# Tuning a minibinder against KaiB

The starting design is a 63-residue minibinder with no reliably predicted position on its target, the circadian clock protein KaiB from Mucilaginibacter conchicola.

Starting design: PPSLDEILDKMYDNAKAKGYPPVENMSKEEFKKKFKEQLSKFDGEVDFFGVDGVDPLIVLERQ

KaiB: MSDWEQQAEDETFDLRLFVAGTSPVSIRAINNLKSILDEYSSGQYNLEIIDAHQQPTLARDENITALPMLIKKAPNPKRLLVGDMSDRSKVLRGLGINQ

Backbone model:
Amino acid sequence: MSDWEQQAEDETFDLRLFVAGTSPVSIRAINNLKSILDEYSSGQYNLEIIDAHQQPTLARDENITALPMLIKKAPNPKRLLVGDMSDRSKVLRGLGINQ
Amino acid sequence: PPSLDEILDKMYDNAKAKGYPPVENMSKEEFKKKFKEQLSKFDGEVDFFGVDGVDPLIVLERQ
């Protein structure tokens, strides 16, 4: 398998979602985001879910000031999405999907 | 679309309504200033979604 010429087909999102433990808003954000990604990304995404209560140093290093917070690290441009991801249209726009 | 100030006003009000007290009895103005300063450090674009689903939380300093 060739790994070096995939950018035309490779829309793999590199995503990091910071949440506050198992709070209701955190659970909604996880579920909403996964639902959107499964529907529109065809499973081509890397999603890391980070509990800011268990890894506060990592949340501080990323300048997390509110939760939930989704950071799209790739593909460019980088995006910072704040909230429970309940507005599907805004999440898709922020990720650059369905333009 | 709502301005950043309108979004932050609602975030503070929602947190208070949900029983998340502002850290150290932070005023709305102080909360908004700290939030804006933190966001300005991000080297990309910032989007806000569902302000009803955002809890203001300042990550505690490591001891």

All structures and binding effects here are computed, not measured. Each variant is compared with the parent sequence, the best design so far. Target residues are marked KaiB; all others belong to the binder.

## F35E, V46S and D55K

Problem: What happens when helical F35 becomes glutamate, and loop residues V46 and D55 become serine and lysine?

Solution: The variant ranks lower and is dropped. Neither it nor the parent sequence docks convincingly, so contacts cannot explain why.

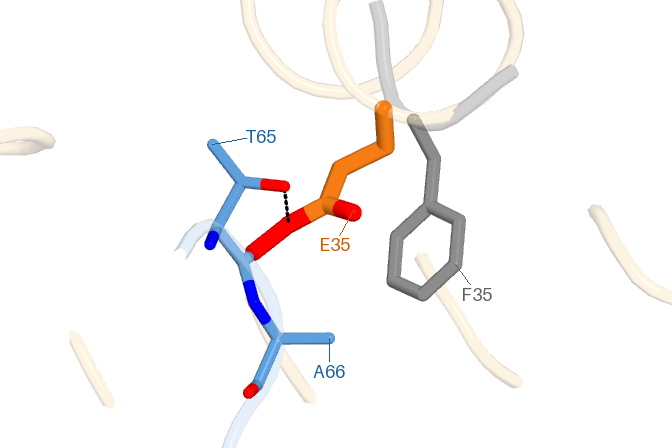
F35E near KaiB T65 and A66, with the old side chain gray, the new one orange and target residues blue. The close-ups each come from a single predicted structure, whose polar contacts are dashed; some don't hold up in repeat predictions, and the text doesn't count them.

## L39K and D55Y

Problem: How do lysine at helical position 39 and tyrosine at 55 fare?

Solution: Computed binding goes up, and both mutations are kept. The binder now has a defined position, with Y55 against KaiB A20 and a backbone hydrogen bond to KaiB L67. K39 makes no consistent contact. An uncharged ring may suit this nonpolar patch better than aspartate, though neither mutation is tested alone.

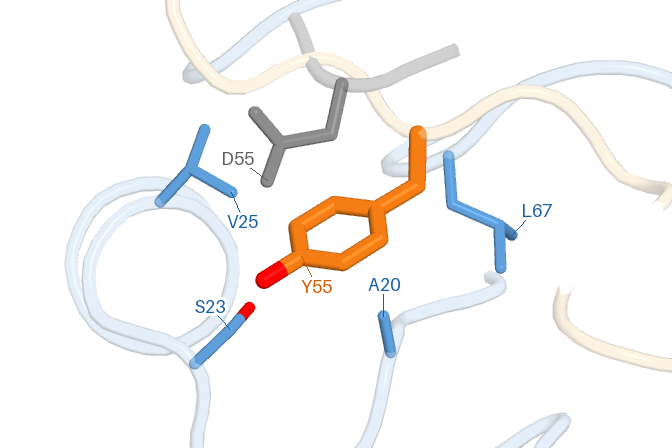
D55Y beside KaiB A20, S23, V25 and L67.

## Y55I and V59P

Problem: What if that tyrosine becomes isoleucine, and loop residue V59 becomes proline?

Solution: The pair is expected to enhance affinity greatly and is carried forward. I55 leaves KaiB A20 but keeps its backbone bond. Unlike valine, P59 rests against KaiB R60 and N63, and its ring may stiffen the loop. Elsewhere, F49 gains packing with KaiB G83 and M85, and D52 forms a salt bridge with KaiB R28 while E45 loses one with KaiB R79.

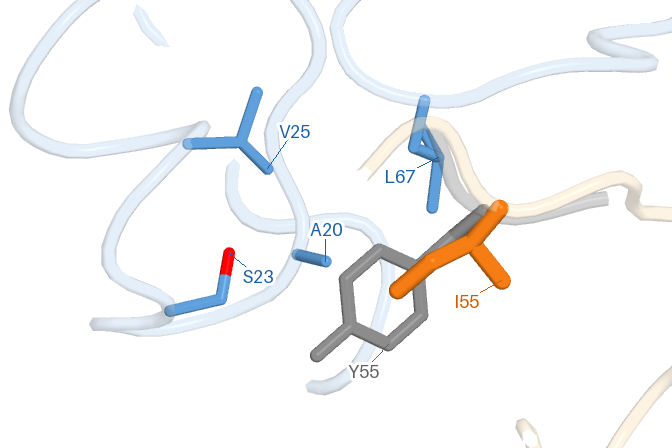
Y55I beside KaiB A20, S23, V25 and L67.

## G50N, P56L and L57Y

Problem: What follows from asparagine, leucine and tyrosine at loop positions 50, 56 and 57?

Solution: This variant ranks higher and becomes the parent sequence. N50 hydrogen-bonds to KaiB D84 and S86, where glycine had no lasting contact. Y57 retains leucine's contacts, reaches KaiB A52 and A59, and hydrogen-bonds to the KaiB A52 backbone. L56, like proline, only grazes the target. Positions 50 and 57 both plausibly contribute.

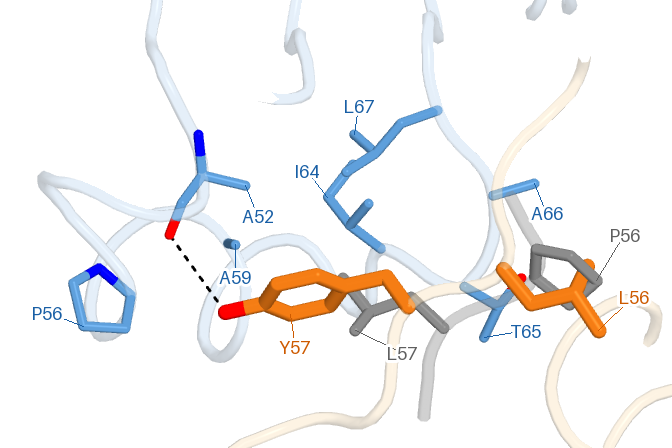
L57Y and P56L among KaiB residues including A52, A59, I64, T65 and L67.

## Q38I and V51P

Problem: What do isoleucine at helical position 38 and proline at loop position 51 do?

Solution: Computed binding is essentially unchanged, so the parent sequence stays. Q38 hydrogen-bonds to the KaiB E62 backbone and touches KaiB N63, M69 and L80; isoleucine keeps only KaiB N63. Position 51 stays out of contact. New packing between V46 and KaiB V82 may offset the losses.

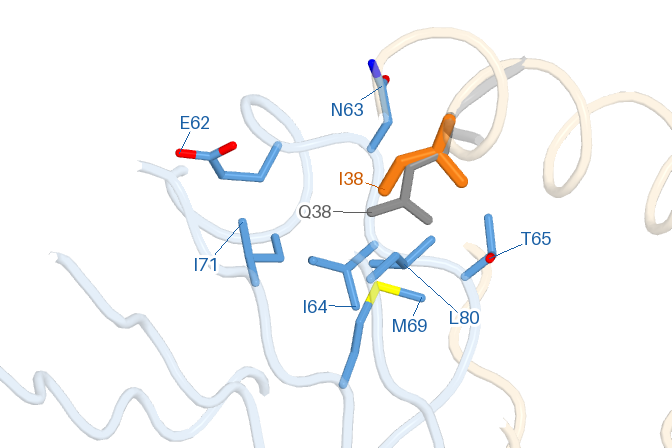
Q38I near KaiB E62, N63, M69 and L80.

## N25T and Q38I

Problem: What if Q38I comes with threonine at loop position 25?

Solution: The variant scores far below the parent sequence and is discarded. I38 touches KaiB N63 and T65 but lacks glutamine's hydrogen bond. F49 also loses a backbone bond to KaiB D84, and N50 its bond to KaiB S86. Neither residue at 25 engages the target. Given the previous variant, Q38I alone may not explain the drop.

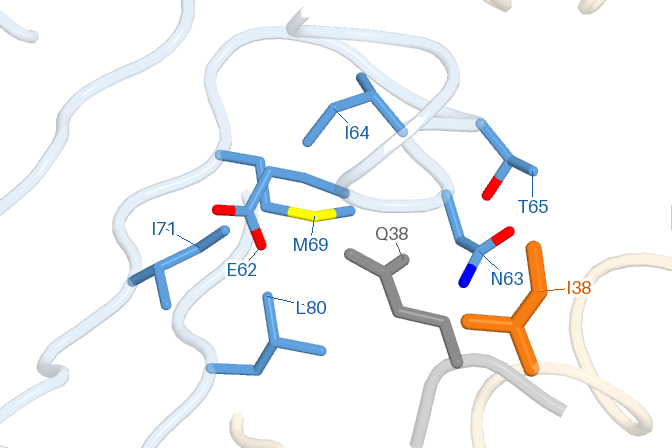
Q38I near KaiB E62, N63, T65 and L80.

## M11R and F49W

Problem: How does the binder respond to arginine at 11, in its first helix, and tryptophan at 49, in its strand?

Solution: Computed binding goes down sharply, and neither mutation is kept. The model no longer places the binder reliably. F49 had nestled among KaiB L81, G83, M85, D87, K90 and V91, while M11 brushed KaiB A66 and V82. Tryptophan may be too bulky, or arginine's charge may disfavor its nonpolar surroundings.

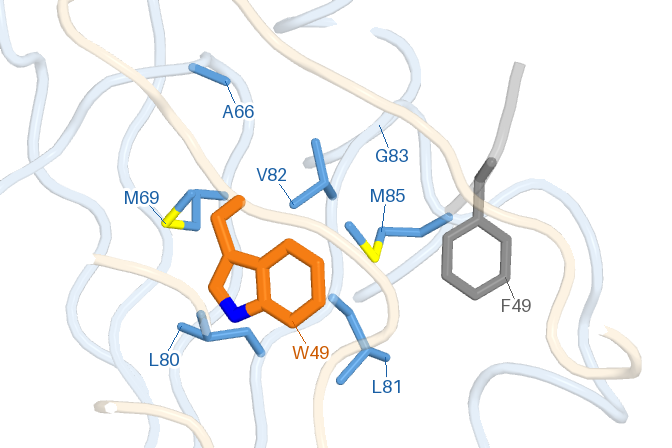
F49W, with the variant laid onto the earlier pose, near KaiB L81, V82, G83 and M85.

## Q38I and G53E

Problem: What results from pairing Q38I with glutamate at loop position 53?

Solution: This combination ranks far lower and is set aside. Where glycine only skimmed KaiB V25, E53 lies against it and forms a salt bridge with KaiB R28. However, position 38 loses its hydrogen bond, F35 leaves KaiB V82, and D43 loses KaiB P77 packing and a backbone bond to KaiB K78. These losses may outweigh the new ion pair.

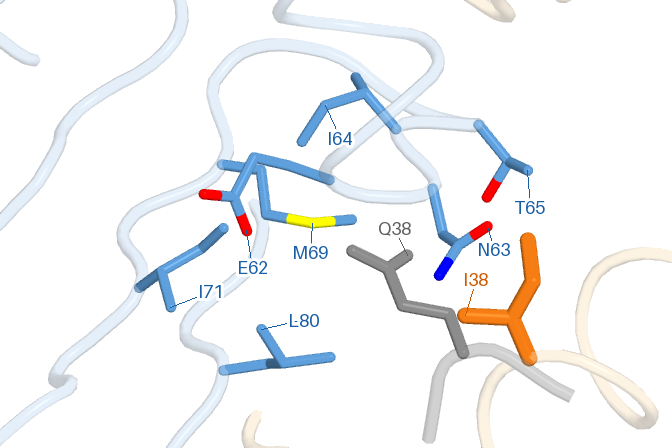
Q38I beside KaiB E62, N63, T65 and M69.

## N25T, D43N and L60D

Problem: How do threonine, asparagine and aspartate fare at loop positions 25, 43 and 60?

Solution: They are predicted to destabilize the complex and are dropped. D43 touches KaiB P77 and hydrogen-bonds with KaiB K78 and R79, whereas N43 holds no contact. Negative charge may help this loop settle beside those basic residues. Position 25 remains off the interface, and 60 at its fringe.

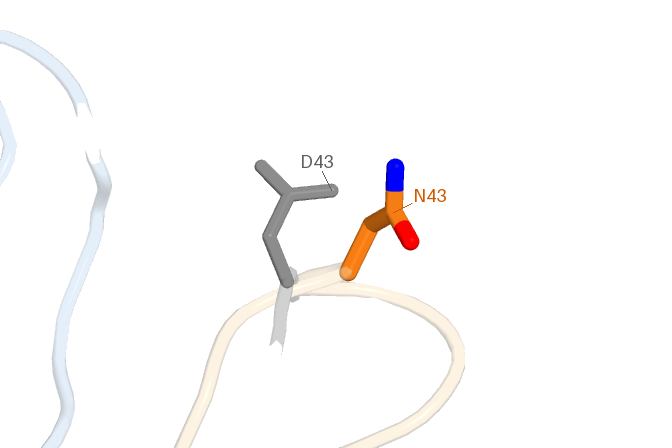
D43N, with the old binder laid onto the new pose and no KaiB residue close enough to draw.

## K34P and I55V

Problem: What is the effect of proline at helical position 34 with valine at 55?

Solution: The pair is expected to reduce affinity greatly, so the parent sequence stands. No dependable docking remains. K34 hardly met KaiB T65, but proline lacks a backbone amide hydrogen and may disrupt the helix. Valine also shortens I55, which in this parent sequence touches KaiB A20 and V25.

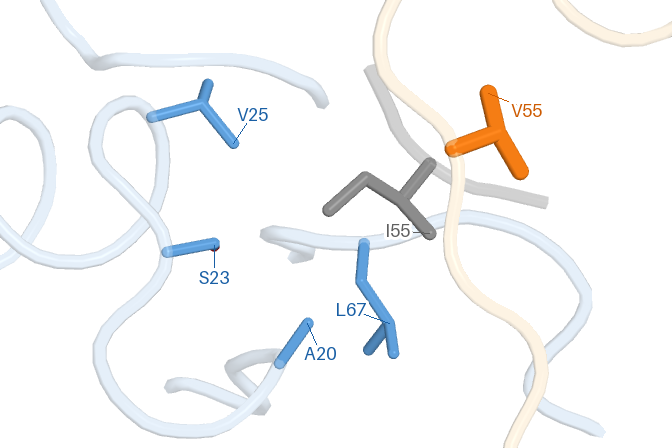
I55V, with the variant laid onto the earlier pose, near KaiB A20, S23, V25 and L67.

## K39E, I55V and Y57L

Problem: What if I55V accompanies a charge reversal at 39 and leucine at 57?

Solution: The variant scores below the parent sequence and is not kept. V55 loses KaiB V25, and L57 loses tyrosine's contacts with KaiB A52, A59 and L67. Their backbone-to-backbone bonds survive, suggesting that side-chain reach matters. Position 39 still only grazes KaiB L80.

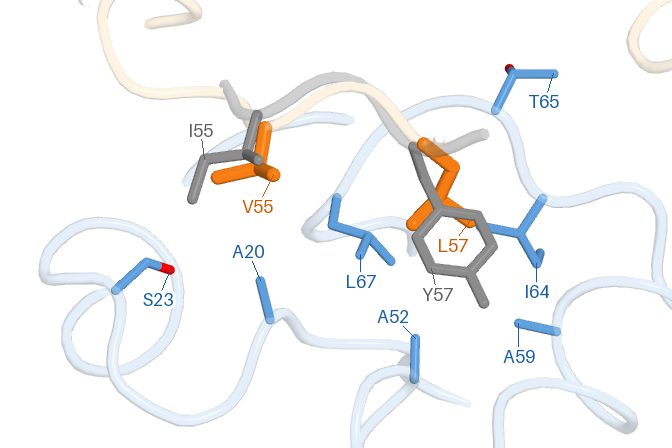
Y57L and I55V near KaiB A20, A52, A59, I64 and L67.

## K34R and G53E

Problem: How does G53E behave alongside arginine at 34?

Solution: Together they are predicted to stabilize the complex, and both join the parent sequence. E53 rests against KaiB V25, this time without a salt bridge. R34 remains peripheral, and F49 loses its backbone bond to KaiB D84. Glutamate's added packing may help, but the contacts do not fully explain the gain.

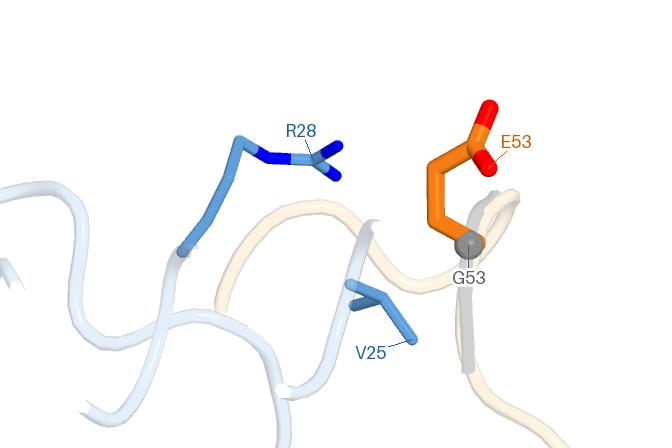
G53E beside KaiB V25 and R28.

## N14A and I58N

Problem: What comes of alanine at helical position 14 and asparagine at loop position 58?

Solution: The variant ranks about level with the parent sequence, which is retained. Neither position engages KaiB before or after, which probably explains the tolerance.

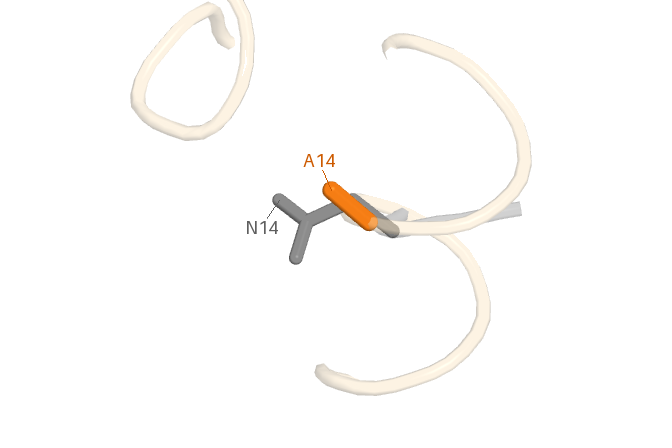
N14A, with no KaiB residue near enough to draw.

## F49L and L60V

Problem: What happens with leucine at strand position 49 and valine at 60?

Solution: Computed binding goes down, and both mutations are dropped. L49 keeps the backbone bond to KaiB V82 and adds packing there, but no longer reaches KaiB G83, D87 or V91. V60 touches KaiB P56 as leucine did, so an underfilled site around 49 is the likelier cause.

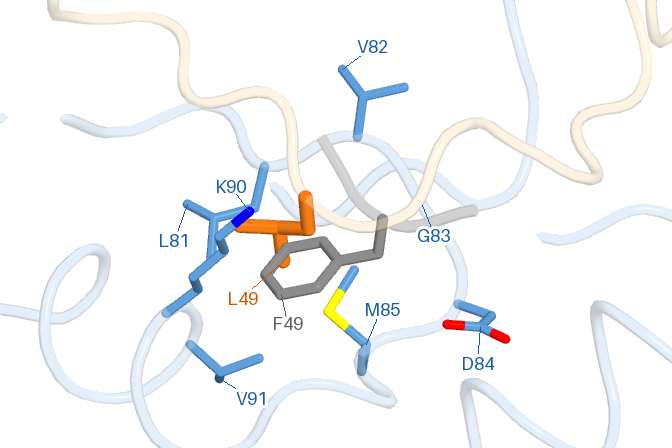
F49L among KaiB L81, V82, G83, M85, K90 and V91.

## F35Y and Q38R

Problem: How does the second helix take tyrosine at 35 and arginine at 38?

Solution: This variant ranks much lower and is discarded. R38 preserves glutamine's contacts, but Y35 only brushes KaiB V82, where phenylalanine had packed. F42 loses KaiB I71, and D43 loses contacts with KaiB P77 and K78. The added hydroxyl may suit this nonpolar spot poorly, though arginine could share the blame.

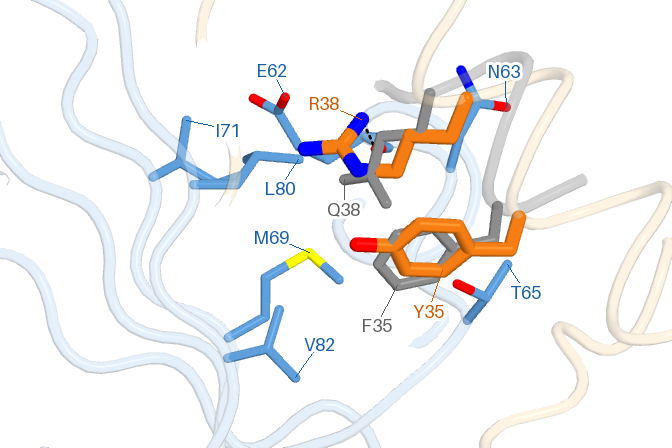
Q38R and F35Y near KaiB E62, N63, T65, L80 and V82.

## L56H and Y57I

Problem: What do histidine at 56 and isoleucine at 57 change?

Solution: They are expected to reduce affinity and are not kept. Position 56 stays marginal. I57 holds KaiB I64, T65 and L67, but loses tyrosine's hydrogen bond to KaiB A52 and packing with KaiB A52, H53 and A59. Like leucine, it appears too short.

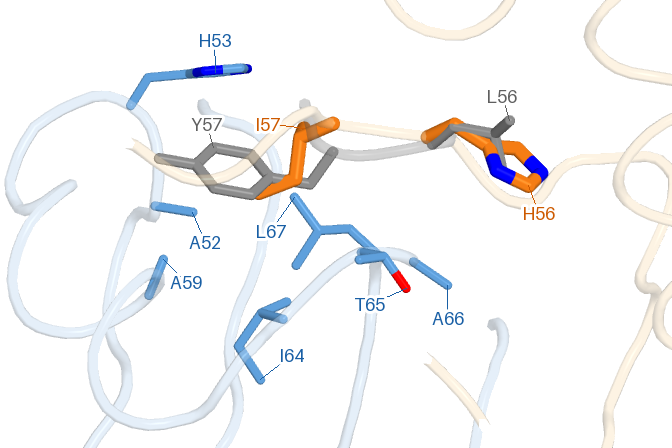
Y57I and L56H near KaiB A52, H53, A59, T65 and L67.

## What KaiB wants from a binder

The best design is the K34R and G53E variant, which also carries L39K, G50N, D55I, P56L, L57Y and V59P. It ranks far above the start and has a confidently predicted interface.

Final design: PPSLDEILDKMYDNAKAKGYPPVENMSKEEFKKRFKEQKSKFDGEVDFFNVDEVILYIPLERQ

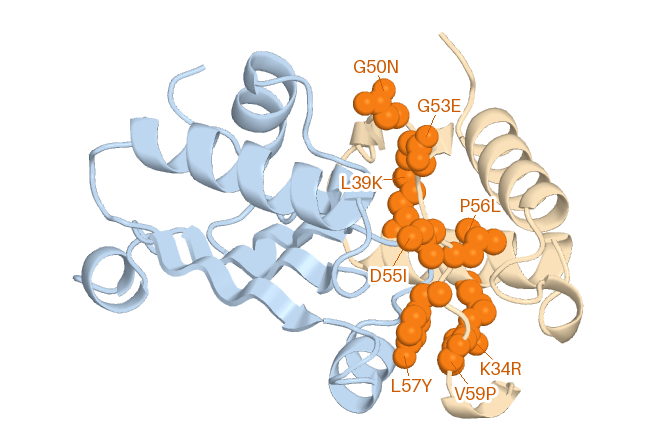
The final complex, with KaiB pale blue, the binder pale orange and side chains that differ from the start as orange spheres.

The predictions favor backbone pairing reinforced by fitted side chains: D47 and F49 pair with the KaiB strand at L80 and V82, while I55 and Y57 pair with KaiB L67 and T65. Because mutations came in groups, individual preferences are inferences. The models favor phenylalanine at 49 against KaiB M85 and V91, isoleucine at 55 beside KaiB V25, and tyrosine at 57 reaching KaiB A52. Nonpolar F35 and F42 add packing, while polar Q38, acidic D43 and N50 supply hydrogen bonds.

The predictions disfavor variants that enlarge or shrink F49, shorten I55 or Y57, make F35 polar, neutralize D43, or put proline at helical position 34.